The target is YgiN, a quinol monooxygenase from Rhizobium. The site considered here spans a helical stretch, several strands and an adjoining proline-containing loop, and the binder is a 112-residue nanobody.

Target sequence: MATNNNETAALAPTTYFIKFKVKPGKNADFEKAIGEVMDGVREKETGNVYCDLLRFPEDHQTYAIVERFKDVEASAIHAEGEHIETFKAAILKNDLLDGPPEVQDLAFIRSK

Starting nanobody: EVQLVESGGGLVQAGGSLRLSCVASGITISRRTIAWYRQPPGNERDWVATINIYGAYYADSVKGRFTVSRDNAKNTLYLQMNSLEPEDTATYYCWDEQAQIWGQGTLVTVSS

Predicted complex (target, then binder):
């Protein structure tokens, strides 16, 4: 088992859970805006492993994304990509969110 | 480990401007949610601003006067404070949401 891997892994996570709180009346606009990000990921980001958009069944204003990238470089490409910049602009222009999204780095453990 | 170091605080006259810096280590700031808080003398810490991959968000009391930004190459977060008022006097902290780690703070004093 490798020693010291924890320090490197802590600097470069590749798996994320994100929660968005969407303002009342903005659900369709939000879904369109985030859908364009996800389309861009599918079309252009070969380093993405998965990216799923979810909504809480008992709180229809709360959405989540679970996503994984193959490595730190793929994660950085996504974070700095044009479709993220376009999404940021859409959030601001259309006042989509009720506060900052919650973003958590996760350690990948296993998939089937 | 995550470490955050604020700098740039000082004495400034009302109406003036100041830019604070938060240098991060142990994380890659481009994917993290980092916030600025401030603690006026004798009071609790108040949320000021948050930035993550999805944009920047501000408390009502600072909207239009304060701007948060980051320089990913320097792993540094900035808080540009304009039109400062004596009520902005506080120790300013950056905070990593996921790690729940505070910096040591930098004092801003706004004189009338």

Residues are numbered sequentially along each chain, without an antibody numbering scheme. All structures and binding effects described here are computed, and none has been measured. Each mutant carries replacements in the nanobody and is compared with the reference, the best design up to that point.

## T33Y and Q98H

What happens with T33Y in CDR1 and Q98H in CDR3?

Prediction: The mutant ranks lower than the starting design. Y33 rests against target V103, which threonine only grazed. H98 keeps the hydrogen bond to the backbone of target D105 and adds one to its side chain, but loses target Q104. Neither replacement can be singled out as the cause.

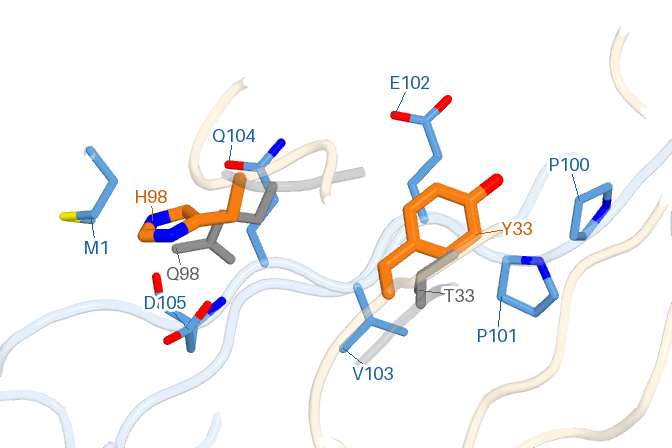
T33Y and Q98H near target V103, Q104 and D105, with old side chains in gray, new ones in orange and target residues in blue. Dashes in these pictures mark polar contacts in a single prediction; the text follows the consensus of the predictions, so the two can differ.

## I53K and Y57P

How does CDR2 respond to I53K together with Y57P?

Prediction: The calculation strongly disfavors the pair. In the reference, I53 touches target A79 and Y57 covers the target loop from G99 to P101, whereas the mutant cannot be placed reliably. A charge at a nonpolar contact, the missing ring or proline's backbone constraint could each be responsible.

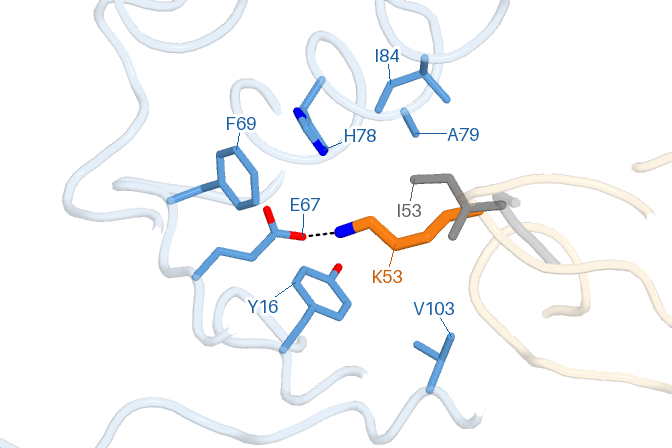
I53K with target E67, A79 and I84.

## S30T

Does the extra methyl group of S30T in CDR1 matter?

Prediction: The ranking is essentially unchanged, and the reference stays. Serine only brushes target A79 and E80, and threonine makes no lasting contact, so little seems to be at stake.

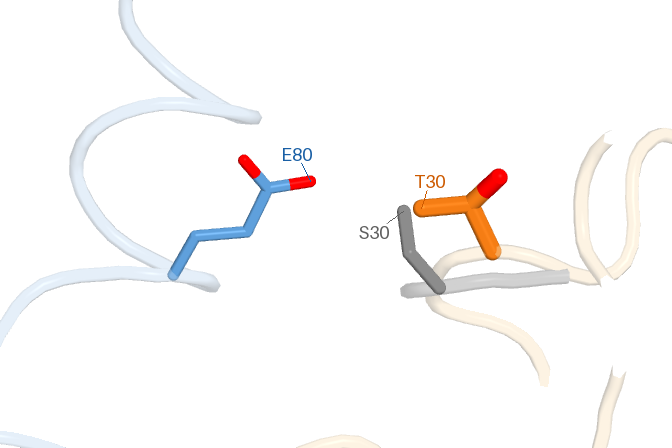
S30T beside target E80.

## N52Y

What does a ring do in place of an amide, with N52Y in CDR2?

Prediction: It is expected to reduce affinity. A hydrogen bond to the backbone of target P101 gives way to simple packing. Nearby, binder Y54 gains target I84 but loses P101 and V103, suggesting that the added bulk displaces it.

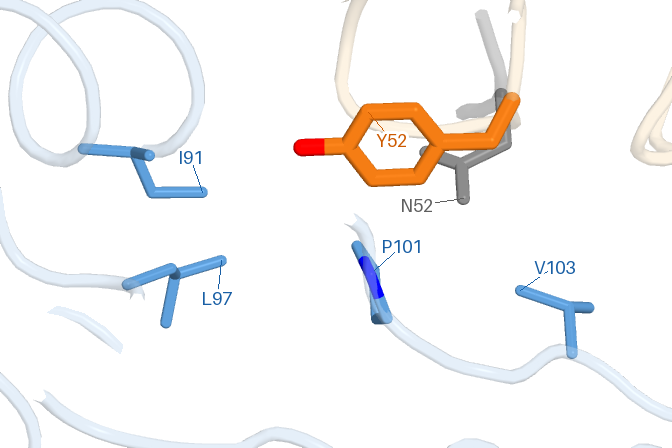
N52Y with target I91, L97, P101 and V103.

## R31L and I53Y

What follows from combining R31L in CDR1 with I53Y in CDR2?

Prediction: The result is a large predicted loss. R31 lay against target Y16 and A79 and formed a salt bridge with E67, which leucine cannot do. Tyrosine also enlarges a side chain that touched target A79. No dependable pose emerges, and the two effects cannot be separated here.

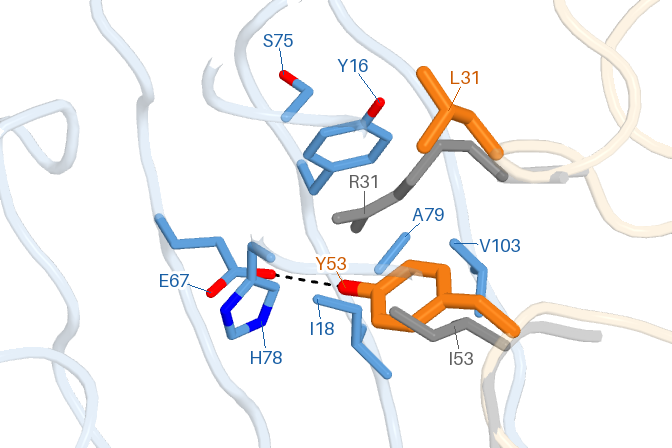
R31L and I53Y with target Y16, E67 and A79.

## E97N

How does removing a negative charge from CDR3 with E97N affect the design?

Prediction: The effect is about neutral, and the replacement is not kept. The glutamate only skims target E102 and V103, and asparagine finds no steady partner, which fits a peripheral role in this reference.

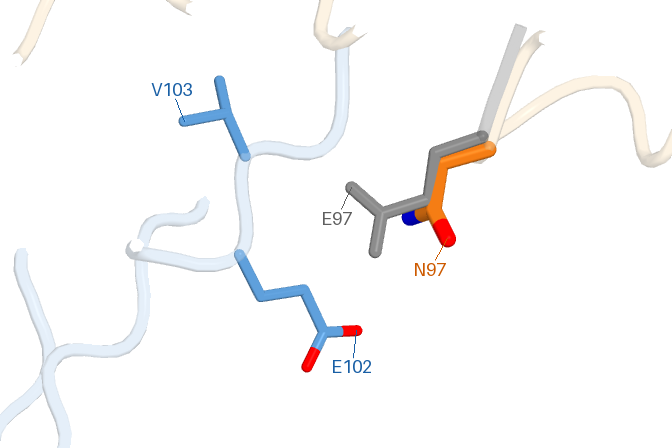
E97N near target E102 and V103.

## R31G

What if R31G removes this CDR1 side chain altogether?

Prediction: The mutant ranks far lower. Glycine can supply neither the salt bridge to target E67 nor the packing against Y16 and A79, and the nanobody's placement becomes uncertain. Extra loop flexibility may add to the cost.

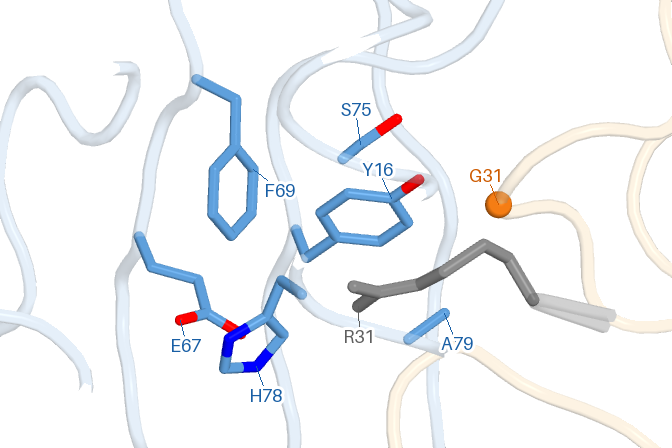
R31G with target Y16, E67 and A79.

## T50I

Does T50I, a more hydrophobic side chain in CDR2, make a difference?

Prediction: It ranks about level with the reference, so threonine stays. Both residues lean on target P100. Elsewhere, binder S30 and N72 pick up contacts with target E80, including a hydrogen bond from S30, without a net predicted benefit.

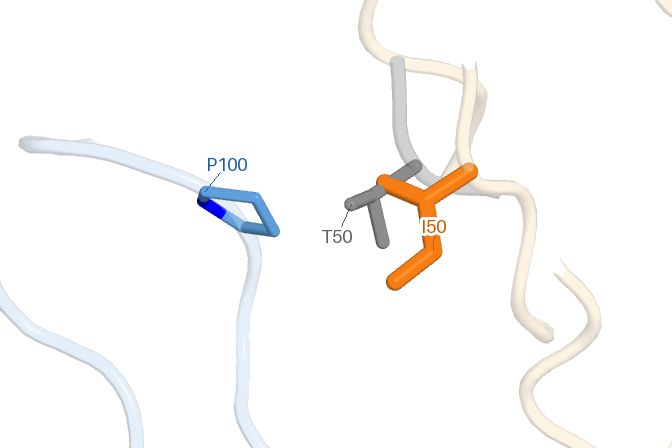
T50I beside target P100.

## Y57G

What is the effect of Y57G alone in CDR2?

Prediction: The predicted effect is negative. The ring that covered target G99, P100 and P101 is gone, and the complex has no well-defined pose. Aromatic rings stack well against prolines, so this one probably helps seat the nanobody.

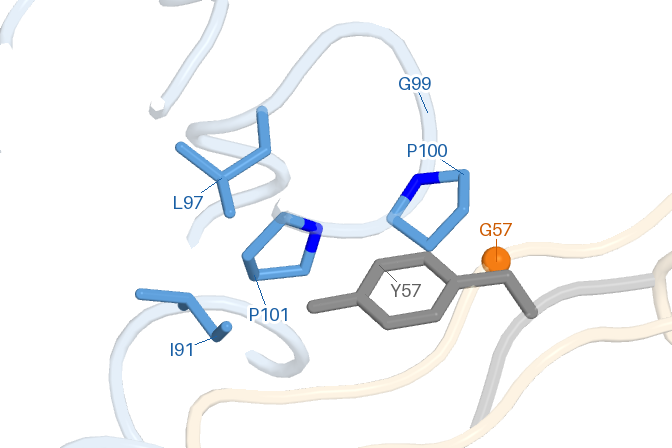
Y57G at target G99, P100 and P101.

## Y57F

What if the same tyrosine loses only its hydroxyl, through Y57F?

Prediction: This is expected to enhance affinity, and the mutant becomes the reference. F57 keeps target G99, P100 and P101 and also reaches I91 and L97, although binder Q98 loses touch with target Q104. Without a polar tip that needs water or a hydrogen-bond partner, the ring can presumably settle against these aliphatic side chains.

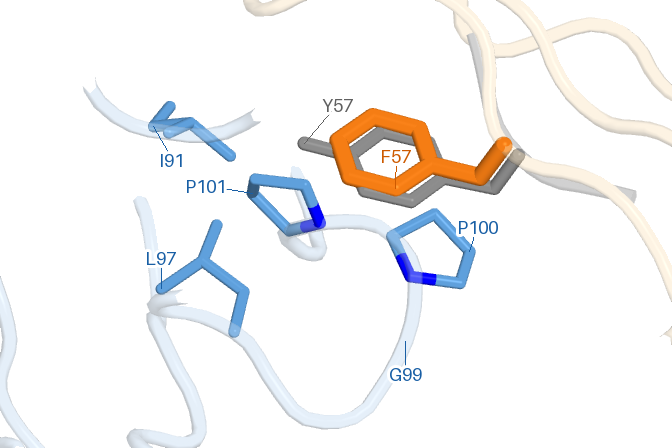
Y57F with target I91, L97 and G99 to P101.

## R31F

How does exchanging a charge for an aromatic ring, R31F, play out in CDR1?

Prediction: The calculation favors it, and F31 joins F57 in the reference. Arginine's salt bridge to target E67, hydrogen bond to S75 and contact with Y16 disappear. Phenylalanine instead lies along the target helix at A76, A79 and E80, while binder I53 gains target I84. Broad packing on the helix apparently outweighs the polar interactions, which carry a cost for shedding water.

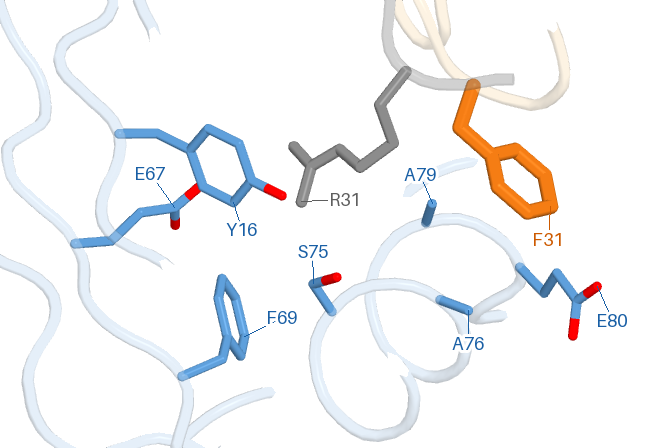
R31F with target Y16, E67, A76, A79 and E80.

## F57Y

With F31 in place, what does restoring the hydroxyl through F57Y do?

Prediction: The predicted loss is large. Y57 holds only target P100, giving up I91, L97, G99 and P101, and the pose shifts. Binder F31 moves from target E80 toward Y16, F69 and H78. Binder W47 leaves target P100, and binder E97 loses a hydrogen bond to the backbone of target V103. This supports the idea that the ring needs a nonpolar tip.

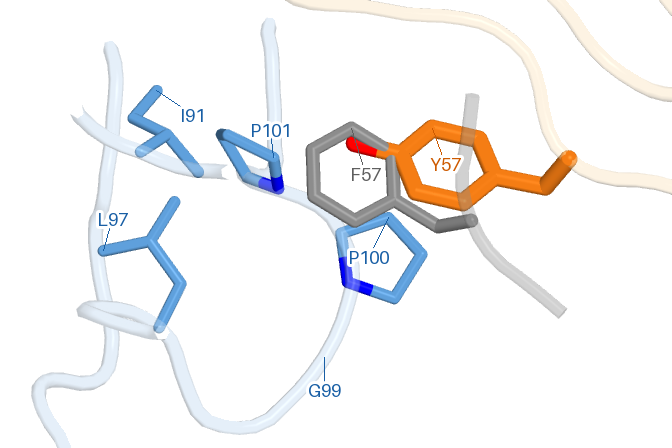
F57Y with target I91, L97 and P100.

## Q98N

Does shortening a CDR3 amide by one carbon, Q98N, matter?

Prediction: The mutant is disfavored by the calculation. Glutamine contacts target V103 and hydrogen-bonds to D105, while asparagine hardly reaches either, so length seems important. Binder I53 and F57 also lose contacts, and binder E97 comes close to the like-charged target E102.

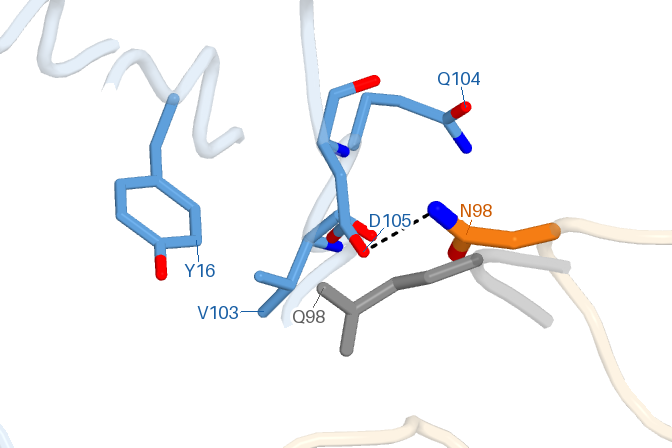
Q98N beside target V103, Q104 and D105.

## I53L and Y54G

What comes of changing two CDR2 neighbors, with I53L and Y54G?

Prediction: Affinity is expected to fall sharply. I53 sat against target A79 and I84, and Y54 against I18, F20, F87 and P101, but the mutant has no trustworthy placement. Uncovering that hydrophobic cluster is a plausible cause, though leucine's different branching may contribute.

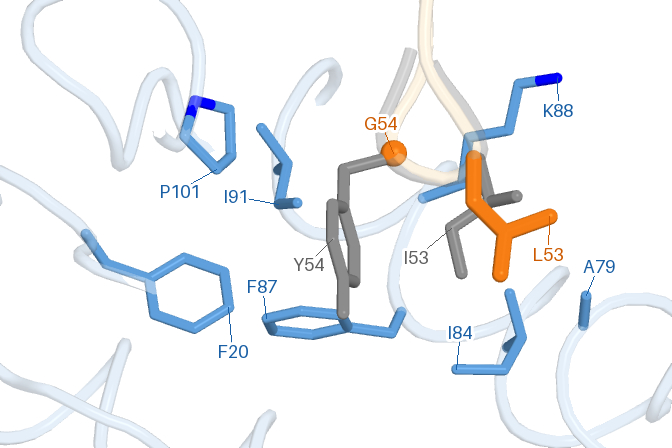
I53L and Y54G, laid onto the earlier design's pose, with target F20, A79, I84, F87 and P101.

## F31G and Q100G

How do two glycines, F31G in CDR1 and Q100G in CDR3, fare?

Prediction: They rank far below the reference. G31 abandons target A76, A79 and E80, binder I53 loses target I84, and the hydrogen bond from binder Q98 moves to the backbone of target D105. Binder position 100 has no stable target contact either way. That points toward F31G, but an effect on CDR3's shape cannot be excluded.

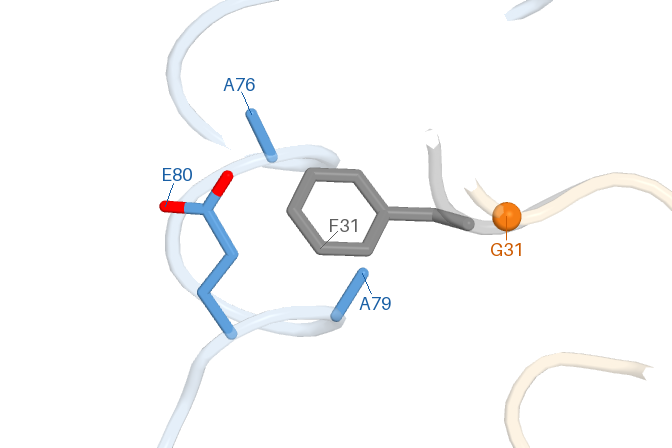
F31G with target A76, A79 and E80.

## S30R and T33S

What happens when CDR1 takes both S30R and T33S?

Prediction: The pair brings a predicted gain, and both replacements enter the reference. Where S30 had no steady partner, the long, positive R30 forms a salt bridge with target E80. S33 settles against target V103, which threonine only grazed, and binder E97 now packs against target E102 and V103. Charge pairing and a closer fit may both help, but neither replacement is tested alone.

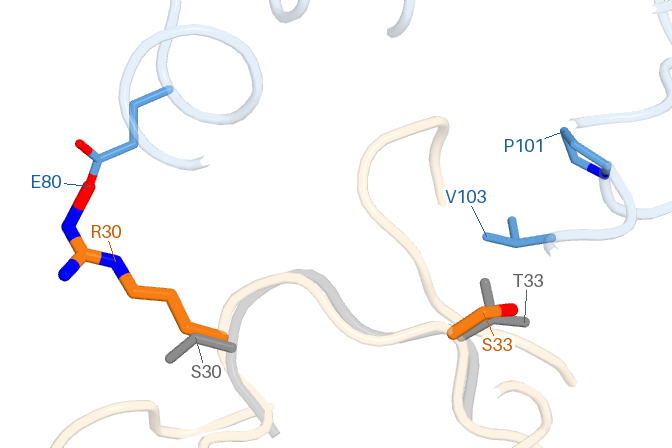
S30R and T33S with target E80, P101 and V103.

## I53Y

What does I53Y do in CDR2 when it is the only replacement?

Prediction: The predicted effect is strongly negative. Tyrosine keeps target A79 and I84 and even adds a hydrogen bond to E67. Meanwhile, binder F31 loses target E80, and binder E97 nears the negative charge of target E102. Crowding is possible, but these contacts do not explain so large a drop.

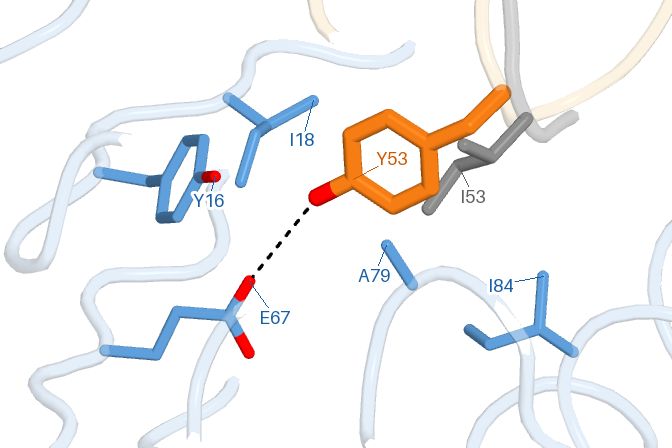
I53Y with target E67, A79 and I84.

## F57L

How does an aliphatic side chain compare with the CDR2 ring, in F57L?

Prediction: Leucine is expected to reduce affinity greatly. It keeps target G99 and P100 but misses I91, L97 and P101. The nanobody shifts, with new hydrogen bonds from its N52 and Y54 but lost contacts at its F31, S33 and I53. Hydrophobicity alone seems insufficient without the ring's reach and flat face.

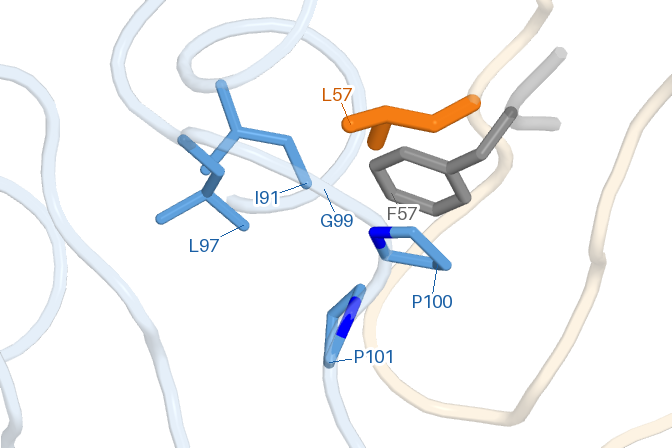
F57L with target I91, L97 and G99 to P101.

## What this target wants

The best design carries S30R, R31F, T33S and Y57F. It ranks far higher than the start, and its interface is predicted with confidence.

Final nanobody: EVQLVESGGGLVQAGGSLRLSCVASGITIRFRSIAWYRQPPGNERDWVATINIYGAFYADSVKGRFTVSRDNAKNTLYLQMNSLEPEDTATYYCWDEQAQIWGQGTLVTVSS

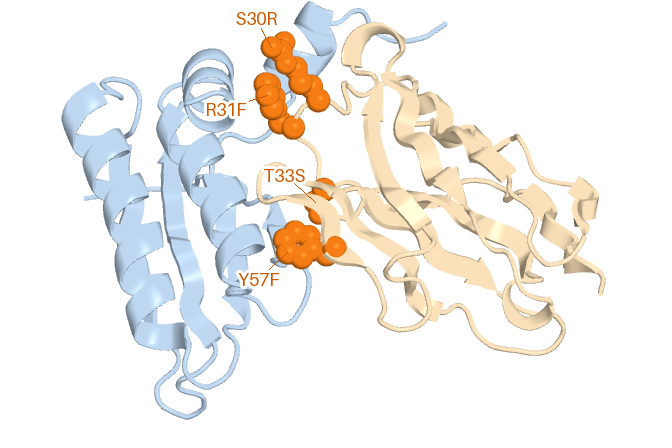
The final complex, with the target in pale blue, the nanobody in pale orange and the side chains that differ from the start as orange spheres.

The predictions favor an interface built around three binder rings. F31 lies on the target helix at A76, A79 and E80, Y54 meets target I18, F20, F87 and P101, and F57 spans target I91, L97 and the G99 to P101 loop. Position 57 has the clearest preference, with phenylalanine ahead of both tyrosine and leucine. At binder position 53, isoleucine suits target A79 and I84 far better than tyrosine does.

Around this core, the favored design pairs binder R30 and R32 with target E80 and D105, and binder Q98 is long enough to hydrogen-bond to that aspartate. Binder S33 and E97 meet target V103, while binder W47 and T50 rest on target P100.

The calculations argue against glycine at the ring positions, tyrosine at binder position 52 or 53, and a shorter amide at 98, although the evidence for Y54 comes only from a double mutant. They also suggest that an added hydrogen bond is no assurance of a gain when the surrounding packing suffers.